Biochemist: The target is a PilZ domain-containing protein from Zooshikella, possibly just one domain of it.

Target sequence: MNDRRKEQRISIAQPLEVYDVHTEHKLGSLVDLSYSGFMLLTTQSISPSRIFQCRLHLTDVPKEERTLNLGVECLWATPSNAPTLFWAGFHIIDISESAQSALEQFIDAHSEAYQTSESNS

The starting antibody Fv: VH: QVQLVQSGAEVKKPGASVKVSCRASGYTVARHQNSWVRQAPGQGLEWMGWIWALYDIIDYSQKLQGRVTMTTDTSTNTVYMELRTLQSDDTAVYYCARNPPPGFGSPGPIGMDVWGQGTTVTVSS VL: DVVMTQSPLSLPVTLGQPASISCRSSQSLLQPSGNTSLNWFQQGPGQSPRRLIYKVSDRTSGVPDRFSGSGSGTDFTLKISRVEAEDVGVYYCMQDSHSPSTFGGGTKVEIK

The predicted pose of the binder on its target:
């Protein structure tokens, strides 16, 4: 049977930062987010296949759910069309059930920014 | 539907400034790269720069650095381009355009998918 | 800056016949991710540009399948399999694999 939930992607309405847990440095700024991955704008040239333990700080959610701990793998990275910046895409490979639920609730609450069915077809 | 509607034609004297507005509907302007491109009479397209207000990133063409300013007004969902110290060779049609939103399955930049109708700026003495 | 060179500069065509436009970049547009950010735009007389092709060969929604893009590295081609009256205008290639974004000089397509 089909899973009727298609993977939603949302455009970020305000800057959300992702931190590398090991170094405590900013890994990048979130550009989009889905149930299984995200894209960052970063100052680092990140190699594909690198794995990070990351911390994502959500806004507008209860304090207990504001910080998500994620294991992620870089799938690709490419120079952006802005000087010194890179796009990097990540797959979430490790996430607790509670963090997954918080992530999905956050995406669902903000999904209307994606929903404009479209008048341009 | 996504639309970009620009302010009307301008006639300016050399040395003046012009500020062109580009009002977006159907998307939030701050969440996208928004580019400006100009076209002198009978000439090709010239990239001027872009702004991505969400990240506070602005990149101007080197030719125009120091004379151009791009800003956004989130309350009106509008992008502005101001060009100062106008000369006769700044006579052109000025376009705003949206770059497609970045996506997980679409690494790297994708060209402008929605364009405004253009604003003719004429600089003559 | 990456220089984009289009040929021909002017392309008179007969209605219903094929047309082909070349675009060459001064350096490879292949990014480390494996993507190539090469776009084609069409500007009809008195109109704004519209995007026809992105990522070398992907058609924008609503663009007829008589338009196709191909190429790799530094050499790219836009083809129109059968030119229609509405296809007149100037065609531009544009790269944004490298900062800053740069356009080709344009190819004017006219019906004979």
């Amino acid at each position: 049977m089909n899973d009727r939930r298609k993977e939603q992607r949302i455009s970020i309405a305000q800057p959300l930062e992702v931190y590398d847990v090991h170094t405590e440095h900013k890994l990048g700024s979130l550009v989009d987010l889905s149930y299984s991955g995200f894209m960052l704008l970063t100052t680092q040239s990140i190699s594909p296949s690198r794995i990070f333990q990351c911390r994502l700080h959500l806004t507008d959610v209860p304090k207990e759910e504001r910080t998500l701990n994620l294991g992620v793998e870089c799938l690709w990275a490419t120079p952006s069309n802005a000087p010194t910046l890179f796009w990097a895409g990540f797959h979430i490979i490790d996430i607790s059930e509670s963090a997954q639920s918080a992530l999905e609730q956050f995406i669902d609450a903000h999904s209307e920014a994606y929903q404009t069915s479209e008048s341009n077809s | 539907q996504v639309q970009l509607v620009q302010s009307g034609a301008e006639v300016k004297k050399p040395g003046a400034s012009v500020k062109v507005s580009c009002r977006a509907s159907g998307y939030t302007v701050a969440r996208h790269q928004n580019s400006w491109v100009r076209q002198a009479p009978g000439q090709g397209l010239e990239w001027m720069g872009w702004i991505w207000a969400l990240y506070d990133i602005i990149d101007y063409s080197q030719k125009l650095q120091g004379r151009v300013t791009m800003t956004t007004d989130t309350s009106t969902n509008t992008v502005y381009m101001e060009l100062r110290t106008l000369q006769s060779d700044d006579t052109a049609v000025y376009y705003c355009a949206r770059n497609p939103p970045p996506g997980f399955g679409s690494p790297g930049p994708i060209g402008m998918d929605v364009w405004g109708q253009g604003t003719t700026v004429t600089v003559s003495s | 800056d990456v220089v984009m060179t289009q040929s021909p500069l002017s392309l008179p065509v007969t209605l219903g016949q094929p047309a082909s436009i070349s675009c060459r970049s001064s350096q490879s547009l292949l990014q480390p991710s494996g993507n190539t950010s090469l776009n084609w735009f069409q500007q009809g007389p008195g109109q704004s540009p519209r995007r026809l092709i992105y990522k070398v060969s992907d058609r924008t929604s609503g663009v007829p399948d008589r338009f196709s893009g191909s190429g790799s590295g530094t050499d790219f081609t836009l083809k129109i399999s059968r030119v229609e009256a509405e296809d007149v205008g100037v065609y531009y290639c544009m790269q944004d694999s490298h900062s800053p974004s740069t356009f080709g000089g344009g190819t004017k397509v006219e019906i004979k």

Where is the site?

Structural biologist: Mainly on strands carrying target V31, M39, W76 and W87, and on neighbouring loops. Every structure and outcome here is computed, not measured. Numbering is sequential along each chain; HC and LC mark the binder's heavy and light chains.

Biochemist: What does HC P102F do in CDR-H3?

Structural biologist: The modelled interface improves. Proline touches target V31, M39 and W87; phenylalanine keeps the latter two as the pose shifts. Its larger ring plausibly covers this hydrophobic patch better. This variant becomes the template for further changes.

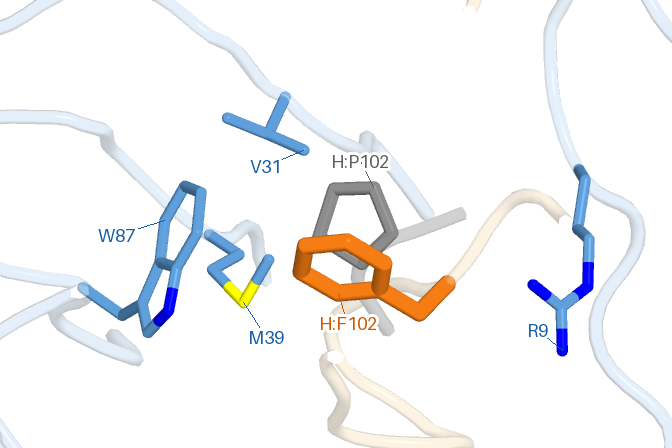
HC P102F near target V31, M39 and W87, with the old side chain gray, the new orange and the target blue. Only one of the repeated predictions is pictured each time, with dashes for its possible hydrogen bonds; a bond that most other predictions lack is treated as absent in the text.

Biochemist: And HC A30R in CDR-H1 with HC L54V in CDR-H2?

Structural biologist: Predicted affinity falls sharply. In the template, HC A30 has no steady contact, while HC L54 rests against target I12, Q14 and P15. The variant has no reliable placement, so the cause is unclear.

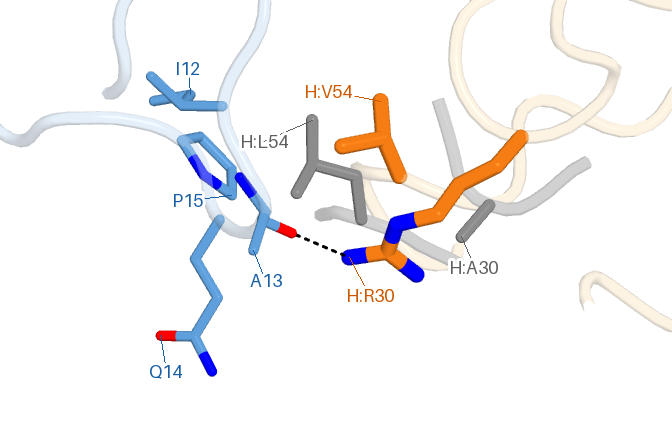
HC A30R and L54V near target I12, Q14 and P15.

Biochemist: What about HC F102V and F104H, with LC S99L in CDR-L3?

Structural biologist: The modelled interface deteriorates badly, leaving the pose uncertain. In the template, HC F102 covers target M39 and W87, HC F104 meets target G37, F38, L75, G89 and F90, and LC S99 touches target N81. Replacing both phenylalanines may sacrifice too much hydrophobic contact.

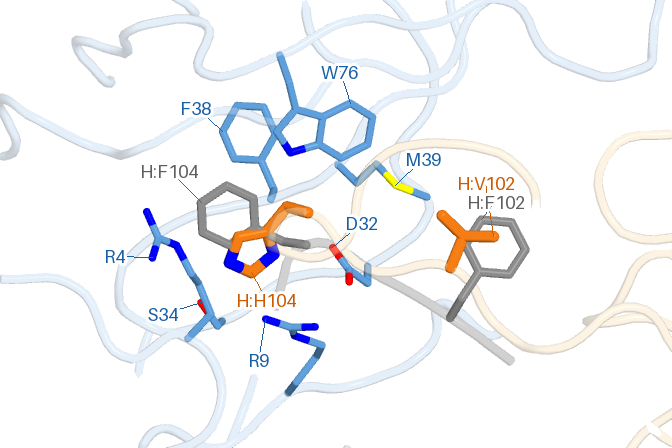
HC F102V and F104H near target D32, F38 and M39.

Biochemist: HC R31T alone, in CDR-H1?

Structural biologist: It is predicted to be very harmful. Arginine hydrogen-bonds to target S11 and the I12 backbone. Threonine is probably too short to substitute, though the variant cannot be placed with confidence.

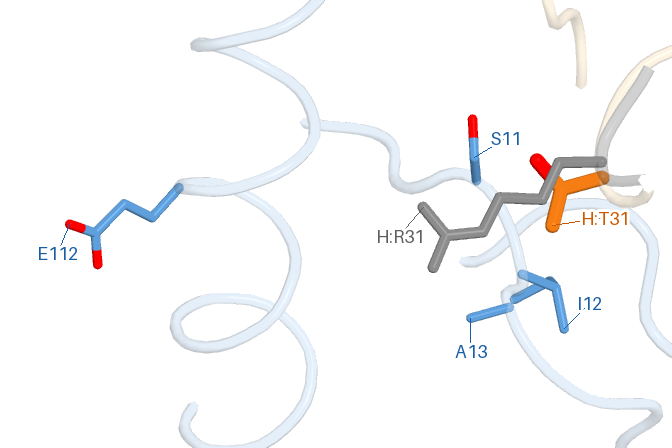
HC R31T near target S11 and I12.

Biochemist: HC S106K in CDR-H3, plus LC Q31L in CDR-L1?

Structural biologist: Predicted affinity falls steeply, and no dependable pose emerges. The serine only grazes target R9, and the glutamine target T78 and P79. Lysine might be repelled by the target's basic N-terminal stretch, but neither change is tested alone.

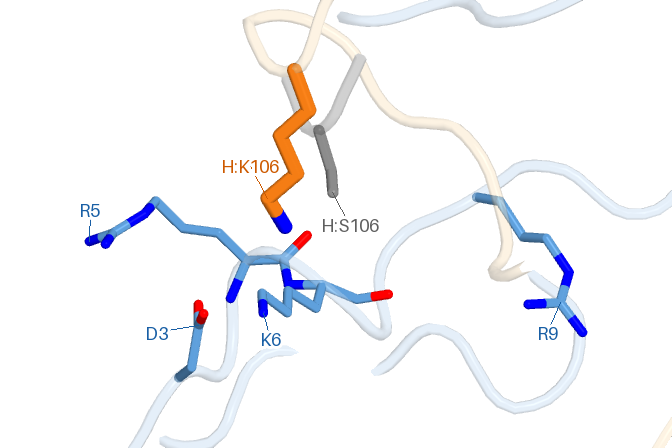
HC S106K near target R5, K6 and R9.

Biochemist: How about HC F104L and G105S, with LC S61D in CDR-L2?

Structural biologist: Predicted affinity rises. Leucine keeps the backbone hydrogen bond to target D32 and contact with G37 and F38, trading L75, G89 and F90 for M39. HC position 105 stays peripheral. LC D61 lies along target S117 to S119 and hydrogen-bonds to their backbone, where serine only brushed this tail. The credit cannot be divided, and all three changes enter the template.

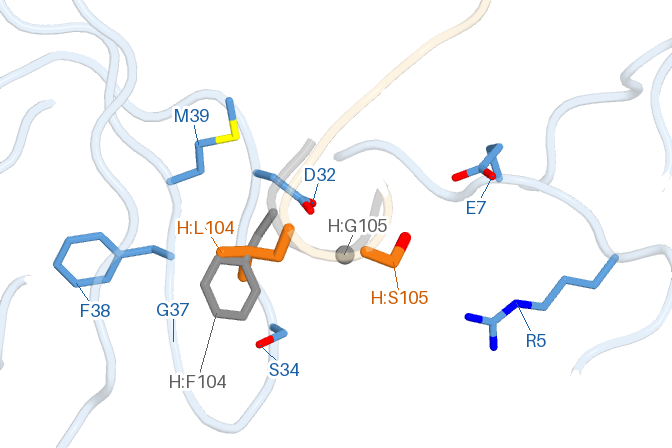
HC F104L and G105S near target E7, D32, F38 and M39.

Biochemist: HC R98P with F102I, both in CDR-H3?

Structural biologist: The modelled interface deteriorates. Isoleucine still meets target M39 and W87, but the template's backbone hydrogen bond to target R9 disappears. HC position 98 has no steady contact either way, though proline could distort the loop.

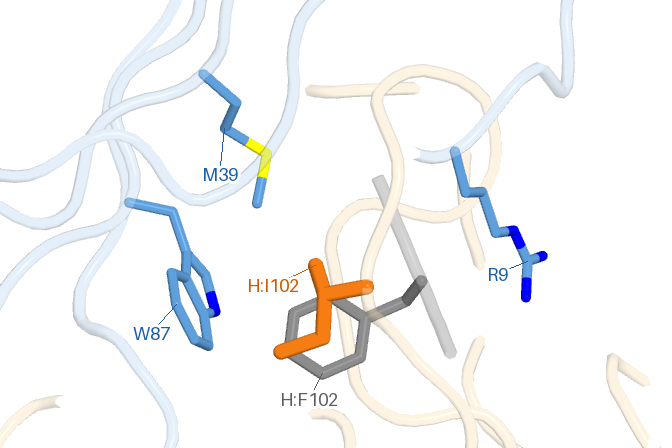
HC F102I near target R9, M39 and W87.

Biochemist: LC S33A, in CDR-L1?

Structural biologist: That is predicted to be harmless, with no clear gain. Alanine keeps contact with target W76 and adds T78 as the pose shifts, so the hydroxyl seems dispensable. The template keeps serine.

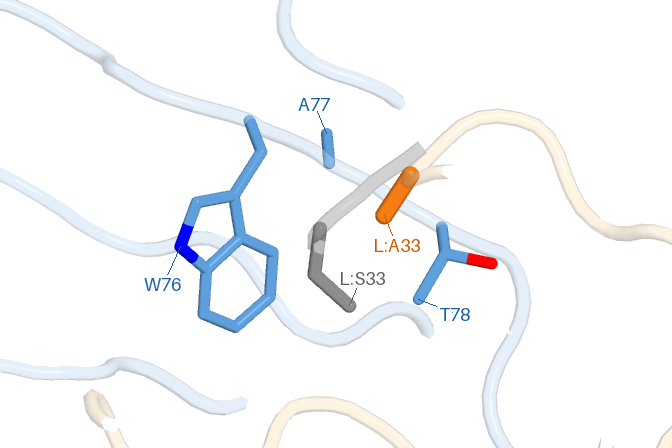
LC S33A near target W76 and T78.

Biochemist: HC W52L, in CDR-H2?

Structural biologist: Predicted affinity falls. Tryptophan lies against target V31 and W87, whereas leucine scarcely reaches W87. Other binder contacts with target N81 and P83 go too, suggesting that the bulky ring steadies its neighbours.

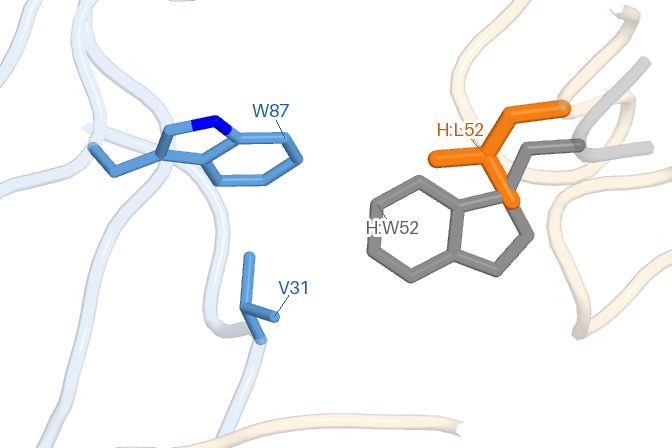
HC W52L near target V31 and W87.

Biochemist: HC F102Y together with LC D61Q and S99N?

Structural biologist: The combination is predicted to be harmful. In a shifted pose, tyrosine keeps target W87 and hydrogen-bonds to N81, but loses M39 and R9. LC Q61 gives up the hydrogen bonds to the target's tail, and LC N99 only skims target N81. Any of these losses could matter.

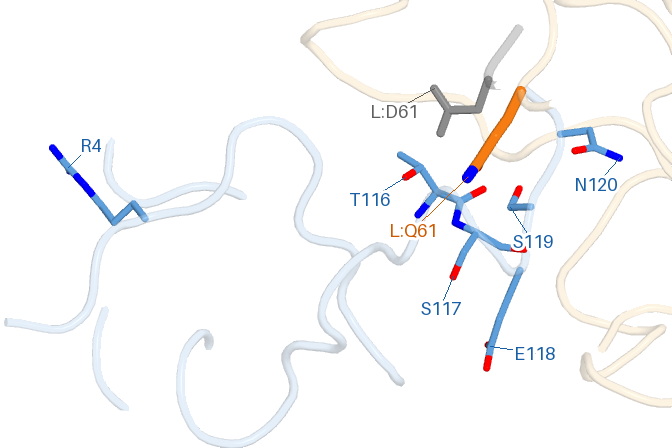
LC D61Q near target S117, E118 and S119.

Biochemist: HC L54V, HC D113N in CDR-H3, and LC S99T?

Structural biologist: The modelled interface deteriorates. Asparagine replaces a like-charge encounter with target E118 by a hydrogen bond, which looks favorable. Valine still touches target Q14 and P15, while threonine loosens contact with target N81. The contacts do not clearly explain the decline.

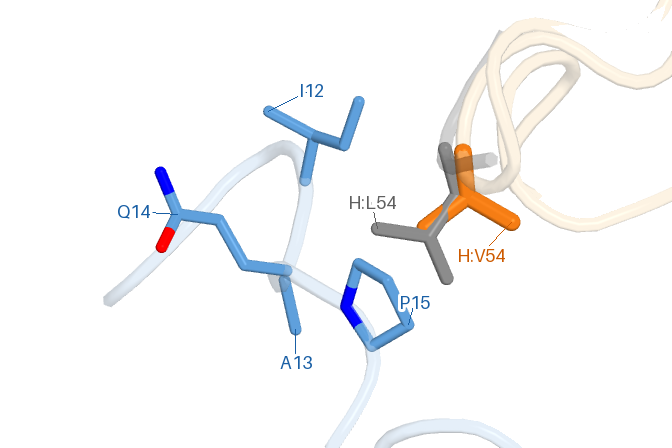
HC L54V near target Q14 and P15.

Biochemist: LC Y54F, in the framework?

Structural biologist: Predicted affinity holds about level. Tyrosine's contact with target E118 disappears and the pose shifts, so that contact probably contributes little. The template is unchanged.

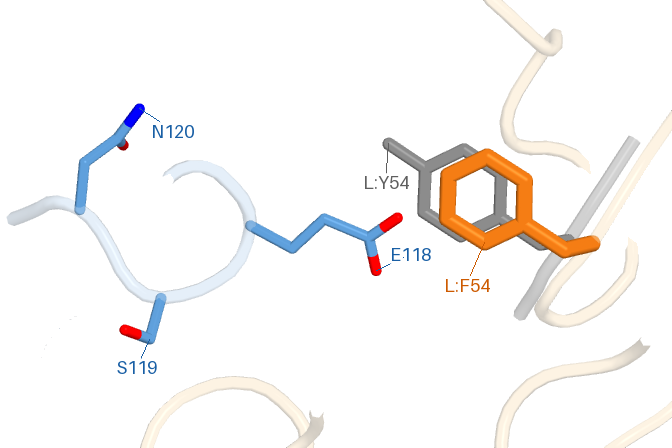
LC Y54F near target E118 and S119.

Biochemist: HC F102S by itself?

Structural biologist: Here the modelled interface deteriorates greatly. Serine only grazes target M39 and W87, which phenylalanine covers, and the backbone bond to target R9 is gone. A small polar side chain apparently leaves this patch unfilled.

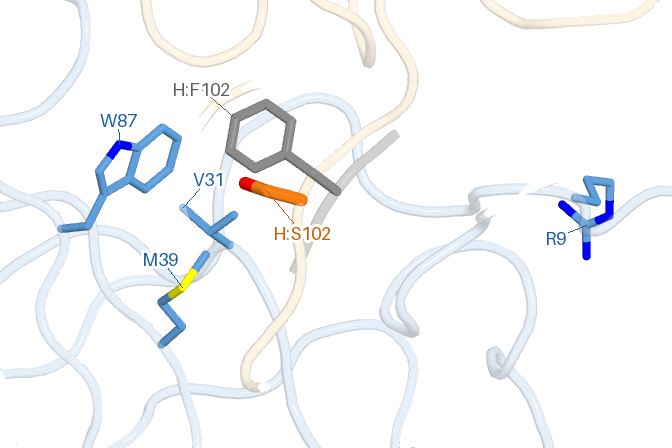
HC F102S near target R9, M39 and W87.

Biochemist: HC G103T in CDR-H3, paired with LC S33A?

Structural biologist: Predicted affinity rises greatly. Like glycine, threonine only brushes target D32 and M39, adding light contact with W76 and S117. Alanine again meets target W76 and T78. As the pose shifts, HC F102 gains target V31, HC L104 gains a backbone hydrogen bond to target W76, and HC W52 trades target W87 for L41.

Since LC S33A alone is neutral, threonine probably drives the gain, perhaps by restricting a flexible loop, though the two may cooperate. Both join the template.

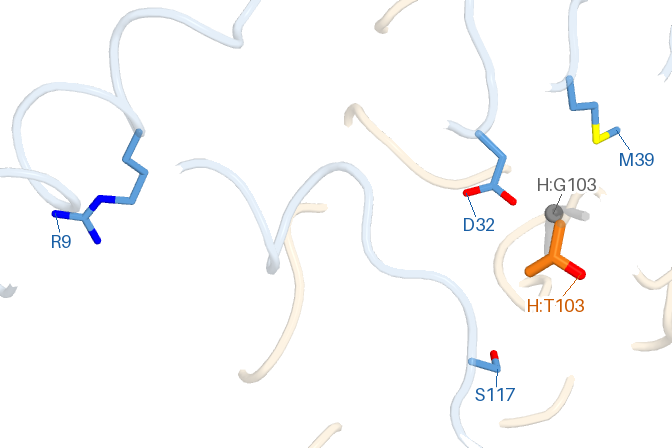
HC G103T near target D32, M39 and S117.

Biochemist: HC L54V with HC L104F?

Structural biologist: The pair is predicted to be harmful. Valine retains target Q14 and P15. Phenylalanine keeps both backbone hydrogen bonds and reaches target L75 and F90, while losing side-chain contact with W76. Wider reach is no guarantee of a better fit, but either change could be responsible.

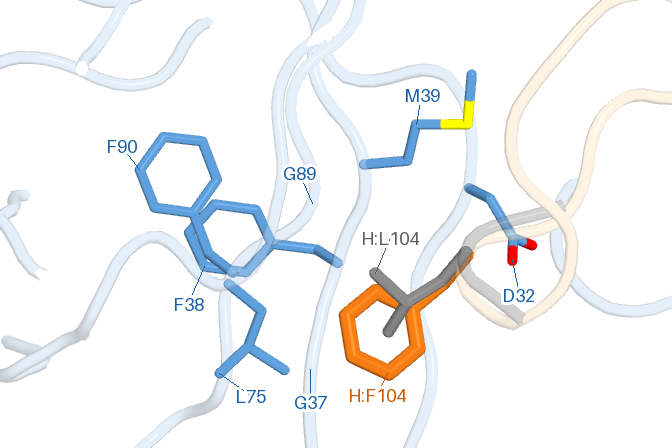
HC L104F near target F38, L75 and F90.

Biochemist: HC I57R in CDR-H2, with HC F102L and L104H?

Structural biologist: Predicted affinity falls a long way. Arginine leans on target L85, which isoleucine hardly reaches, and HC L102 keeps phenylalanine's partners. Histidine adds a hydrogen bond to target D32 and contact with M39, but stops nestling against W76 and G89. Polar groups on hydrophobic surfaces may be costly, as may the lost ring at HC 102.

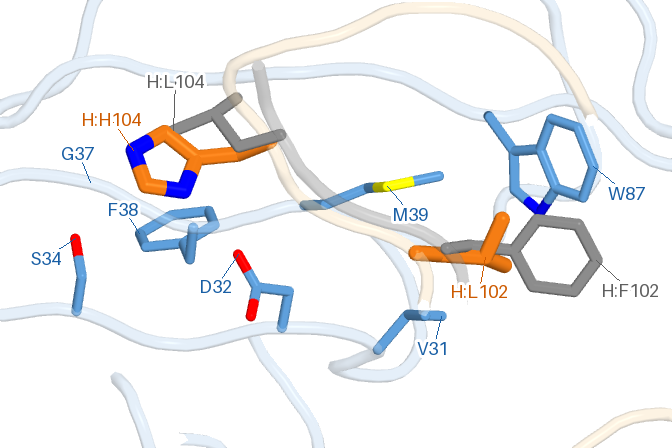
HC F102L and L104H near target D32, M39 and W87.

Biochemist: HC R31T, L54V and L104F together?

Structural biologist: The modelled interface deteriorates. Threonine loses arginine's hydrogen bond to the target I12 backbone and its contact with A113. Valine keeps target Q14 but loses P15, and phenylalanine again reaches target L75 and F90. The lost bond may contribute, although the other two changes are already unfavorable as a pair.

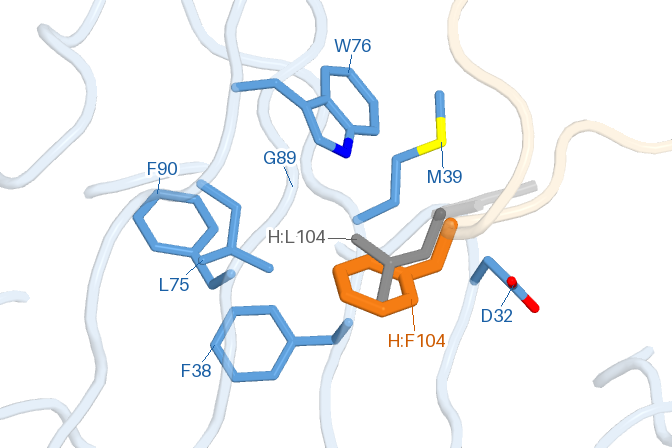
HC L104F near target L75, W76 and F90.

Biochemist: Which design is best overall?

Structural biologist: The template carrying HC P102F, G103T, F104L and G105S with LC S33A and S61D. Its modelled interface is confident and greatly improved over the start.

Final sequences: VH: QVQLVQSGAEVKKPGASVKVSCRASGYTVARHQNSWVRQAPGQGLEWMGWIWALYDIIDYSQKLQGRVTMTTDTSTNTVYMELRTLQSDDTAVYYCARNPPFTLSSPGPIGMDVWGQGTTVTVSS VL: DVVMTQSPLSLPVTLGQPASISCRSSQSLLQPAGNTSLNWFQQGPGQSPRRLIYKVSDRTDGVPDRFSGSGSGTDFTLKISRVEAEDVGVYYCMQDSHSPSTFGGGTKVEIK

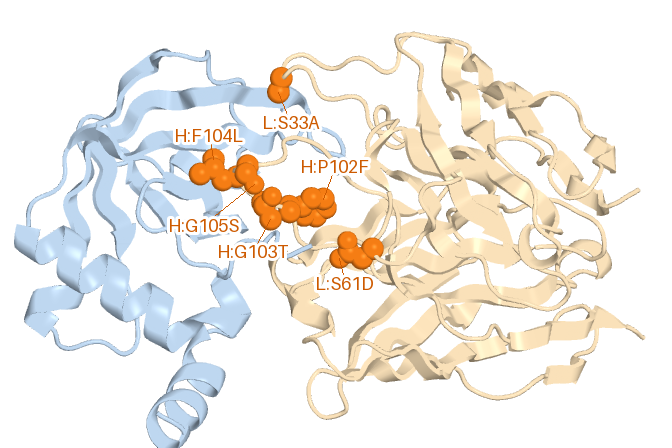
The final complex, with the target pale blue, the binder pale orange and side chains that differ from the start as orange spheres.

Biochemist: So what does this target want from a binder?

Structural biologist: The predictions favor large hydrophobic side chains over its strands: phenylalanine at HC 102 against target V31, M39 and W87, and tryptophan at HC 52 against target V31 and L41. They favor threonine at HC 103, beside a leucine at HC 104 whose backbone hydrogen-bonds to target D32 and W76. At the edge, HC R31 offers a long hydrogen-bond donor to the target I12 backbone.

HC Y55 bonds to the target L30 backbone and HC Q33 to target N81, though neither is varied. LC 33 tolerates alanine, and LC D61's tail contacts are not evident in the final model.

The predictions argue against a small polar residue at HC 102 and against shortening HC R31 or W52. Valine at HC 54 and histidine at HC 104 also look unpromising, but appear only alongside other changes.